Fitting a Minibinder to a Loop-Rich Face of a RecA-Dependent Nuclease

A surface made mostly of loops poses a mixed chemical problem: its exposed backbone needs hydrogen-bonding partners, while the nonpolar side chains alongside need cover from water. The site studied here, on the RecA-dependent nuclease known as recombination enhancement protein, is such a surface, with prolines and aromatic rings set among charged groups.

The target sequence is: MRRPTHNEYGIQLDRNGYAPSIMPIDGFKCYKCQQWKPTERHEIFFGSGSKYNGRRDKSKQYGLWVPLCADCHRNAPDAVHNCAATRLWLEQDGQRHAMAYYHWTVADFRSRFYKNYLDITED

The starting design, a 90-residue minibinder, is: NGPLDPDDPELRADVRAMLRIFKAARGAPLAVREEGARRLRRIFDKYGLVVNVTVTPHGIAVTQDPDAPDPALQLSRAHVVHKLLAEFDQ

Backbone model:
């Protein structure tokens, strides 16, 4: 299957499918702990199974990724992969930024990522 | 070709330059961010760091390249550079 080279807004994707991040990231700093550390790209919206078909790729394509150090990504007890509260915090932060940047409604966001993480703002 | 020496004056000067580039790129026009990214890539190449350099709307982001060969050496080099960045950003 051929890999897309641009997202729906015409923004070029890198060789691994990433648009430039729309999140307020800074240099080498970890997005969570804000320290200068080696970081990996973390797709904010990930998961497997049929109800989440392709959303990790969409998270890449819409620039909904952040740099996380190993501790904040995987190793610490409060890492995104170890802590439901941390994961939800980042998903909510990502949804807020996506809606502001792309001028999406909740319905627009839900159509792409299959869930609304901002339940308290929905009537 | 091996580990980086954190006391190497040339490395320290180049990492100070990296910090200035990151700071100058924050909220800067695209041309400034693109030139900063080109300069950063030259420094990374000089010290054998295989990283992703991304021009973003907010500045410049740098992340580890998961496809880089010899990931332990890459991580070792990255830790030295980050330690120096943290030192100079005090």
């Amino acid at each position: 299957m051929r890999r897309p080279t641009h997202n729906e807004y015409g923004i070029q994707l890198d060789r691994n499918g990433y648009a430039p991040s729309i999140m307020p990231i800074d240099g080498f700093k970890c997005y969570k702990c804000q320290q200068w550390k080696p970081t990996e790209r973390h797709e904010i919206f990930f998961g497997s199974g049929s109800k989440y078909n392709g959303r990790r790729d969409k998270s890449k394509q819409y620039g909904l990724w952040v740099p996380l150090c190993a501790d904040c990504h995987r190793n610490a007890p409060d890492a995104v992969h170890n802590c439901a509260a941390t994961r939800l915090w980042l998903e909510q932060d990502g949804q807020r930024h996506a809606m502001a940047y792309y001028h999406w409604t909740v319905a627009d966001f839900r159509s792409r990522f299959y869930k609304n993480y901002l339940d308290i703002t929905e009537d | 070709n091996g580990p980086l020496d954190p006391d190497d004056p040339e490395l320290r000067a180049d990492v100070r330059a990296m910090l200035r580039i990151f700071k100058a790129a924050r909220g800067a026009p695209l041309a400034v961010r693109e030139e900063g990214a080109r300069r950063l890539r030259r420094i990374f190449d000089k010290y054998g760091l295989v990283v992703n350099v991304t021009v973003t709307p907010h500045g410049i982001a740098v992340t580890q390249d998961p496809d880089a060969p010899d990931p332990a050496l890459q991580l070792s080099r990255a830790h030295v550079v980050h330690k120096l960045l943290a030192e100079f950003d005090q």

The binder's second strand forms backbone hydrogen bonds with target G27 and T39, and its third helix lies across target F28, W36, K37 and P38. All structures and binding outcomes here are computed predictions, not measurements. Each candidate carries substitutions made on the current lead, the best design so far, and is compared with it.

The first candidate is H58N, at a binder loop histidine that hydrogen-bonds to the backbone of target I22 and rests against target P24. Predicted binding deteriorates. Asparagine keeps the P24 contact and bonds to the backbone of target M23 instead, so its smaller amide seems an imperfect replacement for the ring.

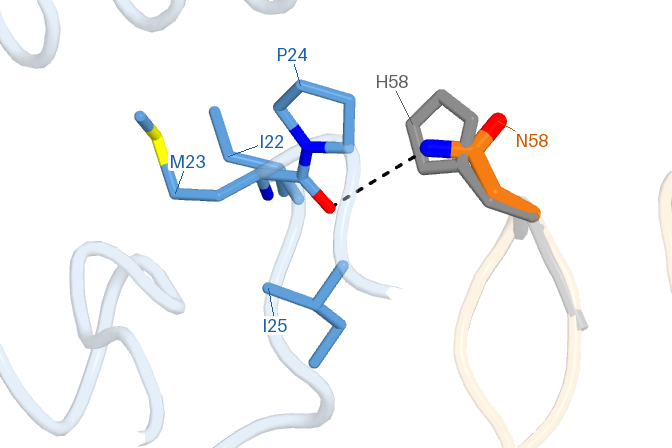
H58N beside target I22 to I25, with the old side chain gray, the new one orange and target residues blue. Only one of the repeated predictions is pictured each time, with dashes for its possible hydrogen bonds; the text goes by what most predictions agree on, which may be fewer bonds.

H58N is next paired with D89E, at a third-helix aspartate that touches and hydrogen-bonds to target W36. Together they make for a worse predicted binder. Glutamate retains those interactions and adds a salt bridge to target K29, but N58 only grazes its target loop. The new charge pair apparently cannot compensate.

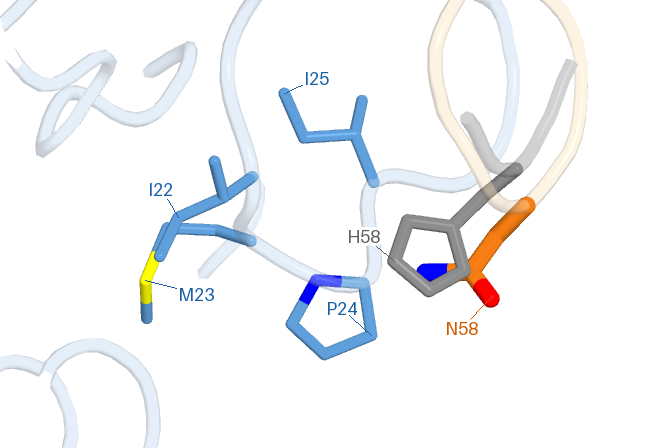
H58N near target I22, M23 and P24.

Another candidate combines H58N with K23R, at a first-helix lysine with no stable target contact. The predicted outcome is a loss of affinity. Arginine finds no partner either, and N58 touches P24 without a hydrogen bond. Since H58N also loses alone, it is the likelier cause.

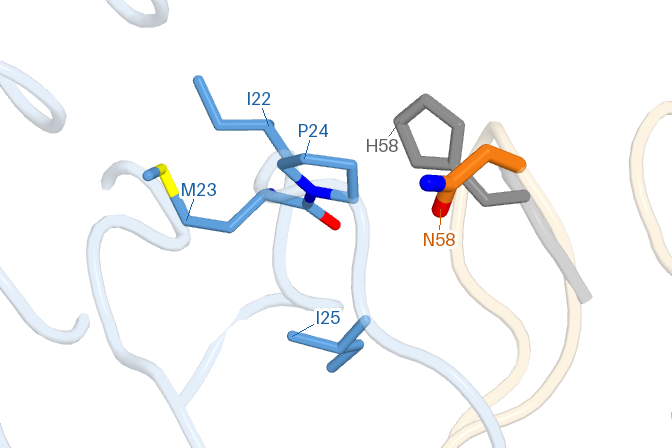
H58N with target residues I22 to I25.

F44Y and H58R change a second-helix phenylalanine touching target F28 and the same loop histidine. In their presence, modelled binding appears enhanced, and this becomes the current lead. R58 lies against target P24 without the histidine's hydrogen bond, while Y44 leaves F28 and binder F22 leaves target W36. These contacts do not explain the gain.

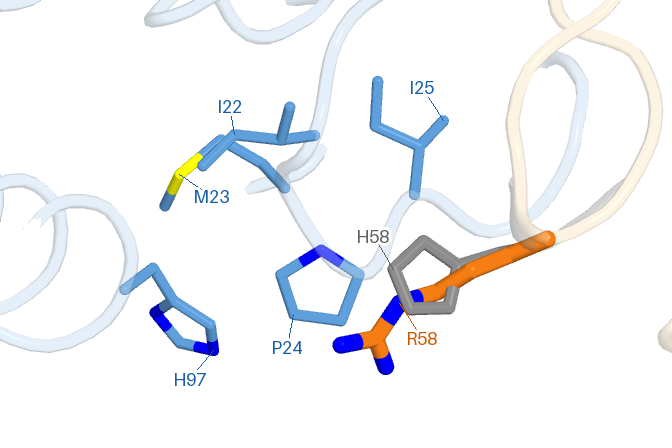
H58R near target M23, P24 and H97.

L19T and T56Q replace a first-helix leucine touching target W36 and a loop threonine that skims target P20 and S21. The predicted outlook is strongly negative. T19 loses W36, whereas Q56 reaches target P20, S21 and I25 and bonds to the S21 backbone. Binder V62, however, loses its backbone hydrogen bond to target T39, suggesting that the added contacts come at the expense of strand alignment.

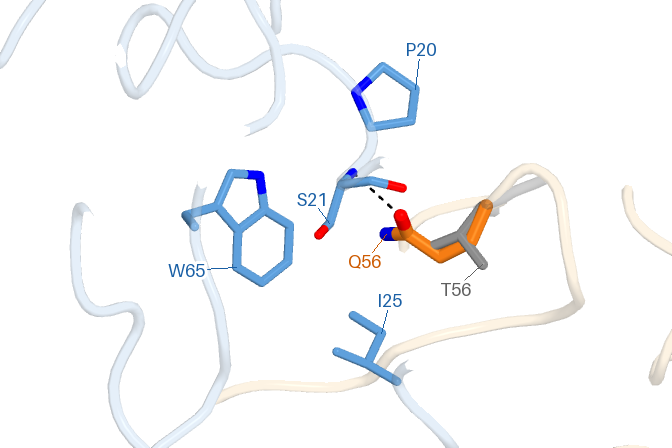
T56Q among target P20, S21 and I25.

N52L and A61V alter strand residues with only glancing contacts, the asparagine to target R41 and the alanine to target I25, G27 and W65. The variant is expected to gain affinity, and both substitutions are carried forward. L52 remains marginal, but V61 settles against target I25, W65 and P67. Valine suits a strand and plausibly fills this nonpolar recess, although its effect is not isolated.

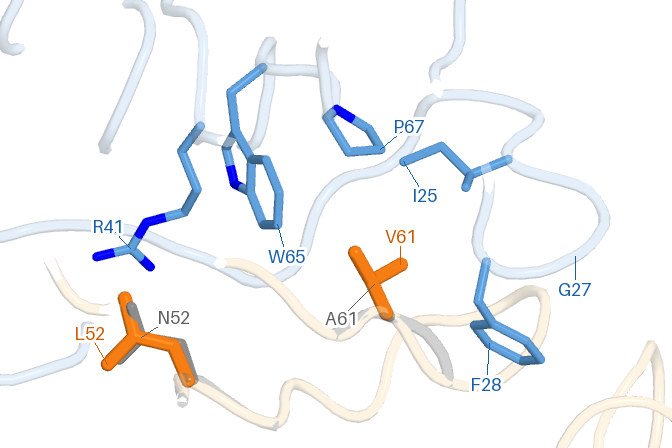
A61V and N52L with target I25, R41, W65 and P67.

Y44F restores phenylalanine where the lead's tyrosine has no lasting target contact. Predicted binding improves, giving a new lead. F44 again meets target F28, as does binder V51, while binder I60 and H82 hydrogen-bond to the backbone of target G27 and F28, respectively. The hydroxyl was probably unwelcome in this nonpolar cluster, which implies that H58R drove the earlier gain.

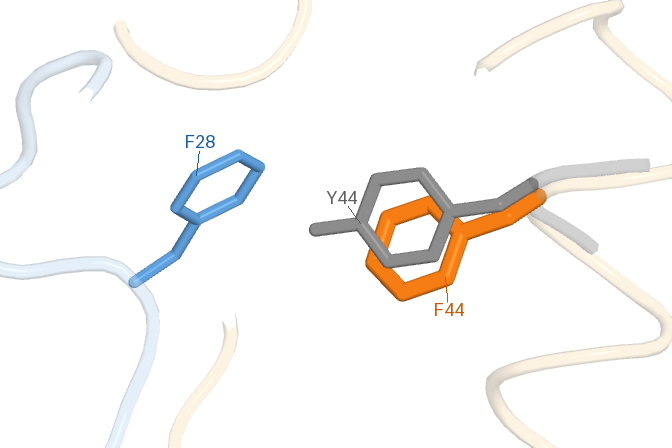
Y44F beside target F28.

L52Y and R58Y replace the leucine grazing target R41 and the arginine now lying along target M23 and P24. They make for an essentially unchanged predicted binder, and the lead stands. Y52 contacts R41 and hydrogen-bonds to target N16, and Y58 spans target P24, I25 and D26. Binder R26 moves close to the like-charged target K29, which may offset these additions.

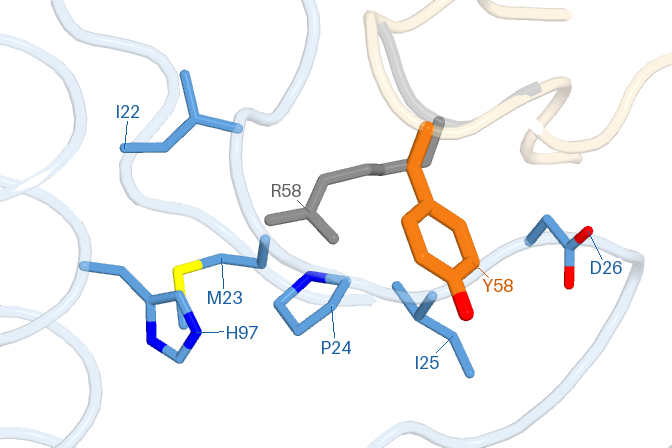
R58Y near target P24, I25 and D26.

V61E and T63L act on the second strand, where valine touches target I25 and W65 and threonine touches target T39, E40, R41 and P67. The prediction is a large loss of affinity. E61 forms a salt bridge with R41, but L63 keeps only R41, and the bond from binder V62 to T39 disappears. Charge in a nonpolar recess, loss of the threonine's fit, or both may unsettle the strand.

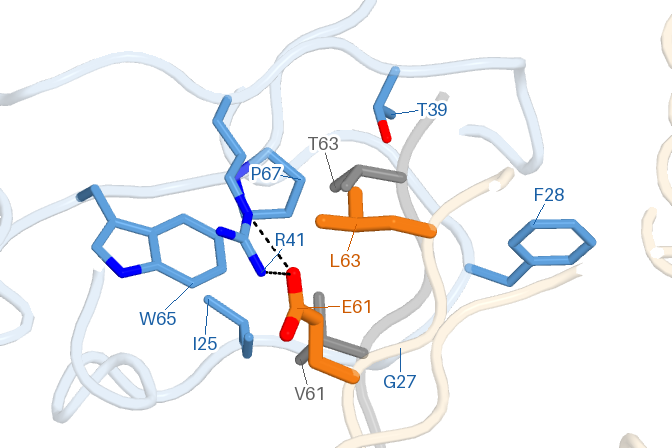
V61E and T63L with target I25, T39, R41 and W65.

R58G and D89N remove the arginine along target M23 and P24 and neutralize the aspartate bonded to target W36. With both present, computed binding appears diminished. Glycine makes no steady contact, and N89 touches W36 without the hydrogen bond. Either loss could be responsible, as asparagine is a weaker acceptor than aspartate.

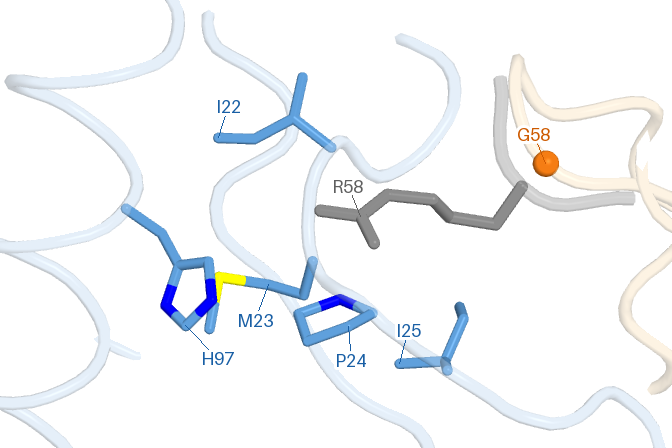
R58G near target M23 and P24.

T56F and H82Y replace the threonine now touching target P20 and a third-helix histidine that contacts target F28, W36, K37 and P38 and bonds to the F28 and K37 backbone. The modelled outlook is negative. F56 adds target I25, and Y82 keeps the histidine's neighbours but loses its hydrogen bonds. Greater aromatic surface seems a poor exchange for well-placed ring nitrogens.

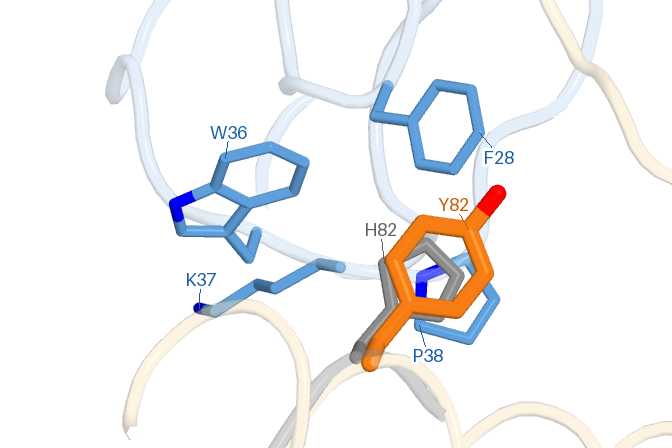
H82Y among target F28, W36, K37 and P38.

V61I and A86G change the valine against target I25 and W65 and a third-helix alanine against target W36. This variant is expected to keep about the lead's affinity and is not adopted. I61 also reaches target P67, while G86 scarcely meets W36. Both changes may be tolerated, or a small gain may cancel a small loss.

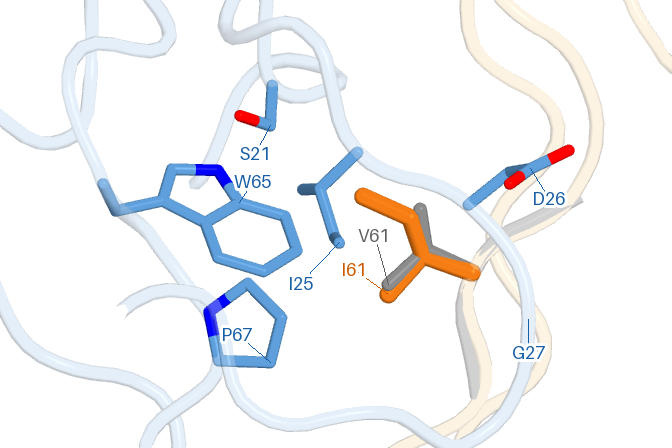
V61I beside target I25, W65 and P67.

V51I lengthens a first-strand valine that touches target F28. Binding deteriorates in the prediction. Isoleucine loses steady contact with the ring, which binder F22 and L85 now meet instead. A single added methylene appears enough to rearrange this closely fitted cluster.

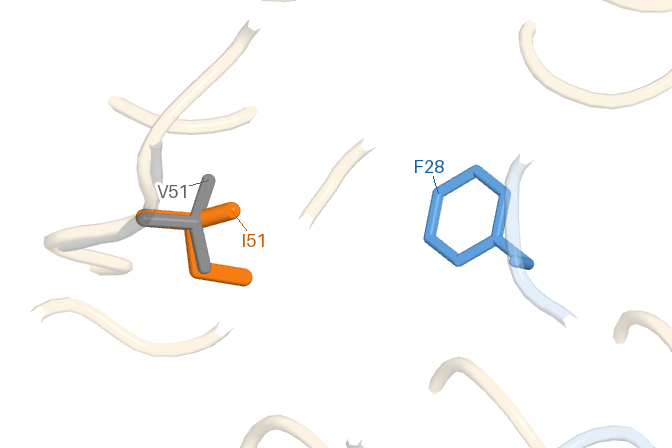
V51I beside target F28.

L19K and D67E replace the leucine on target W36 and a loop aspartate salt-bridged to target R15. The result is a predicted binder of about equal strength, so the lead is retained. E67 preserves the bridge, while K19 and binder A86 both lose W36. The leucine's contact thus looks dispensable, casting more suspicion on T56Q in the earlier pairing with L19T.

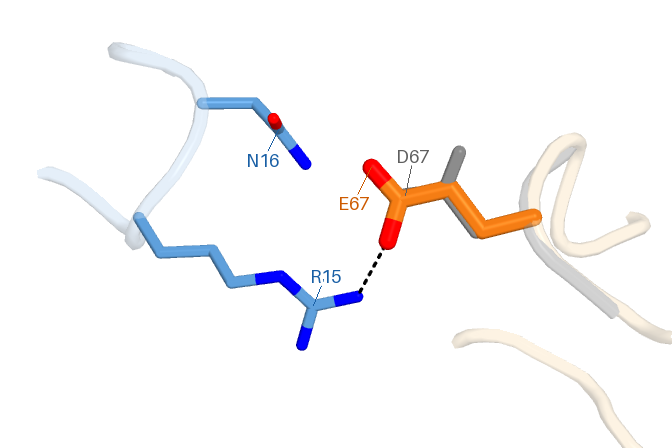
D67E near target R15 and N16.

V55S and L85M alter a first-strand valine that brushes target P20 and a third-helix leucine on target W36. A large loss of affinity is predicted. S55 remains peripheral and M85 adds target F28, but binder V51, F22 and P57 lose target F28, W36 and Y101, respectively. Serine may weaken the binder's own sheet, or methionine may crowd the aromatic cluster.

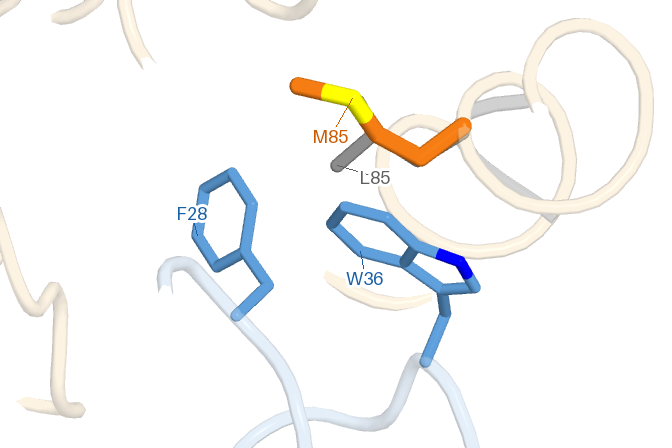
L85M with target F28 and W36.

D67Y and A78W replace the aspartate paired with target R15 and a third-helix alanine against target P38. In their presence, predicted binding is greatly diminished. Y67 gives up the salt bridge, and W78 extends to target F28, while binder V51 loses that ring and binder H82 loses its bond to the F28 backbone. Both lost charge pairing and crowding are plausible causes.

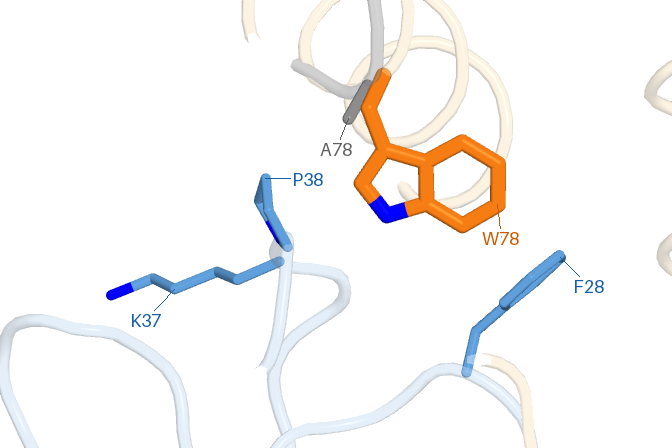
A78W near target F28, K37 and P38.

R58K and L85I are conservative changes to the arginine along target M23 and P24 and the leucine on target W36. The computed outlook is negative. K58 keeps only P24, and I85 adds target F28, again with loss of the binder's V51 contact and H82 bond there. Lysine may cover the loop less well, and beta-branched isoleucine is less suited to a helix.

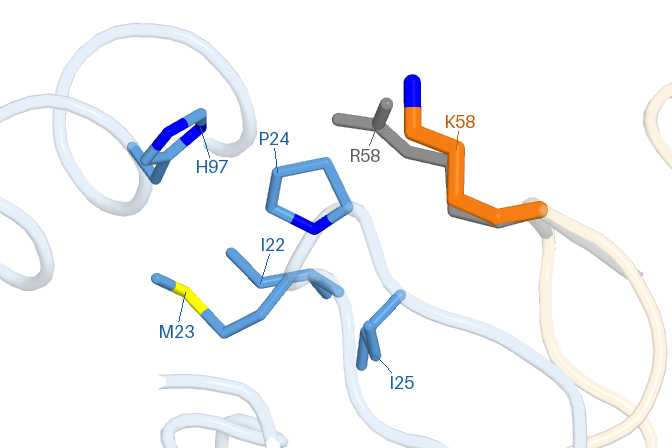
R58K near target M23 and P24.

H82L and L85W replace the histidine bonded to the backbone of target F28 and K37 and the leucine on target W36. The variant is expected to lose affinity. L82 preserves the packing but cannot make those bonds, and W85 touches F28 and W36 as binder F22 and A86 lose W36. As with H82Y, the missing hydrogen bonds are a likely contributor.

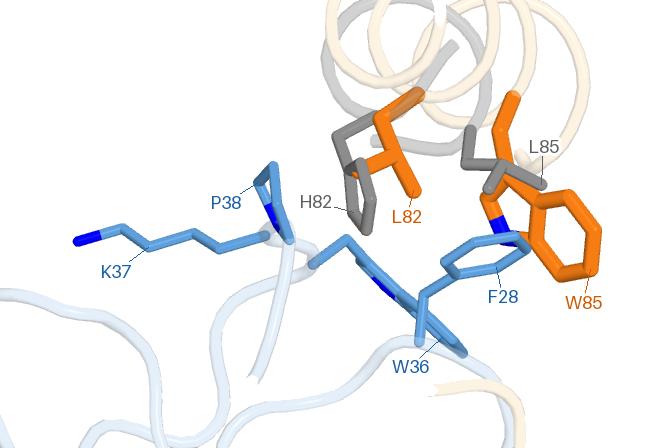
H82L and L85W with target F28, W36, K37 and P38.

P57L and A78D change a loop proline touching target Y101 and the alanine against target P38. Predicted binding deteriorates sharply. L57 keeps Y101 and adds target I22, while D78 stays against P38. A carboxylate beside a nonpolar ring is probably costly to desolvate, and losing proline may loosen the binder's loop.

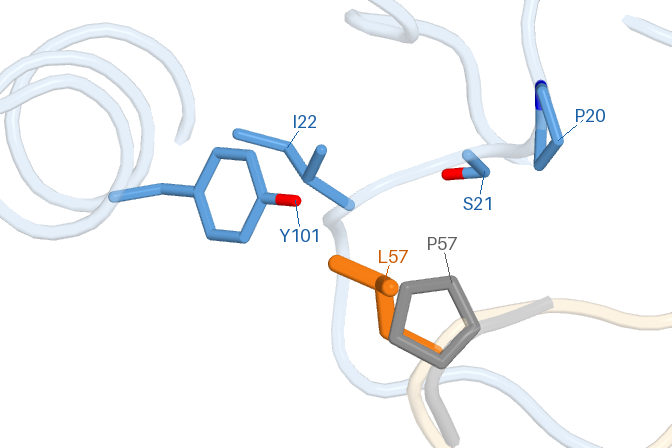
P57L near target I22 and Y101.

The best design overall is the lead established by Y44F. It differs from the start by N52L, H58R and A61V and is predicted to bind far better, with a confidently modelled interface.

Its sequence is: NGPLDPDDPELRADVRAMLRIFKAARGAPLAVREEGARRLRRIFDKYGLVVLVTVTPRGIVVTQDPDAPDPALQLSRAHVVHKLLAEFDQ

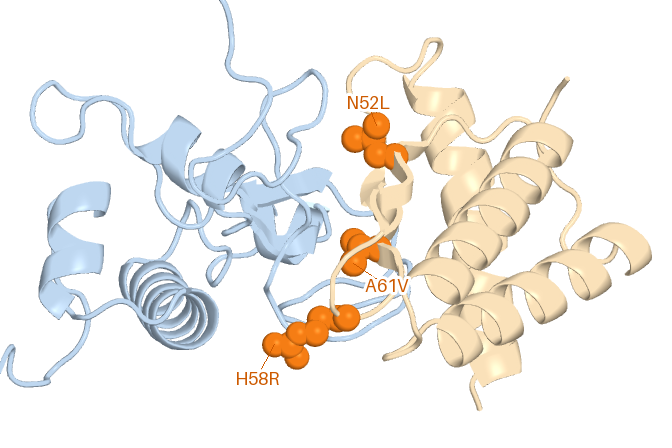
The final complex, with the target pale blue, the binder pale orange and side chains differing from the start as orange spheres.

The predictions favor a binder whose second strand keeps its backbone bonds to target G27 and T39, with a branched nonpolar residue at binder position 61 facing target I25 and W65, and threonine at 63. Around target F28 they favor F44 and V51, and both the added hydroxyl at 44 and the longer chain at 51 are disfavored on their own. Arginine at binder position 58 suits target M23 and P24, with tyrosine a possible alternative and asparagine a poor one.

Evidence from paired substitutions is less certain, but it favors binder H82 for its bonds to the target backbone, a small uncharged residue at 78 against target P38, L85 and D89 at target W36, and an acid at 67 for target R15. The predictions argue against bulk at 56 or 78, charge against nonpolar patches, and new contacts that displace existing backbone hydrogen bonds.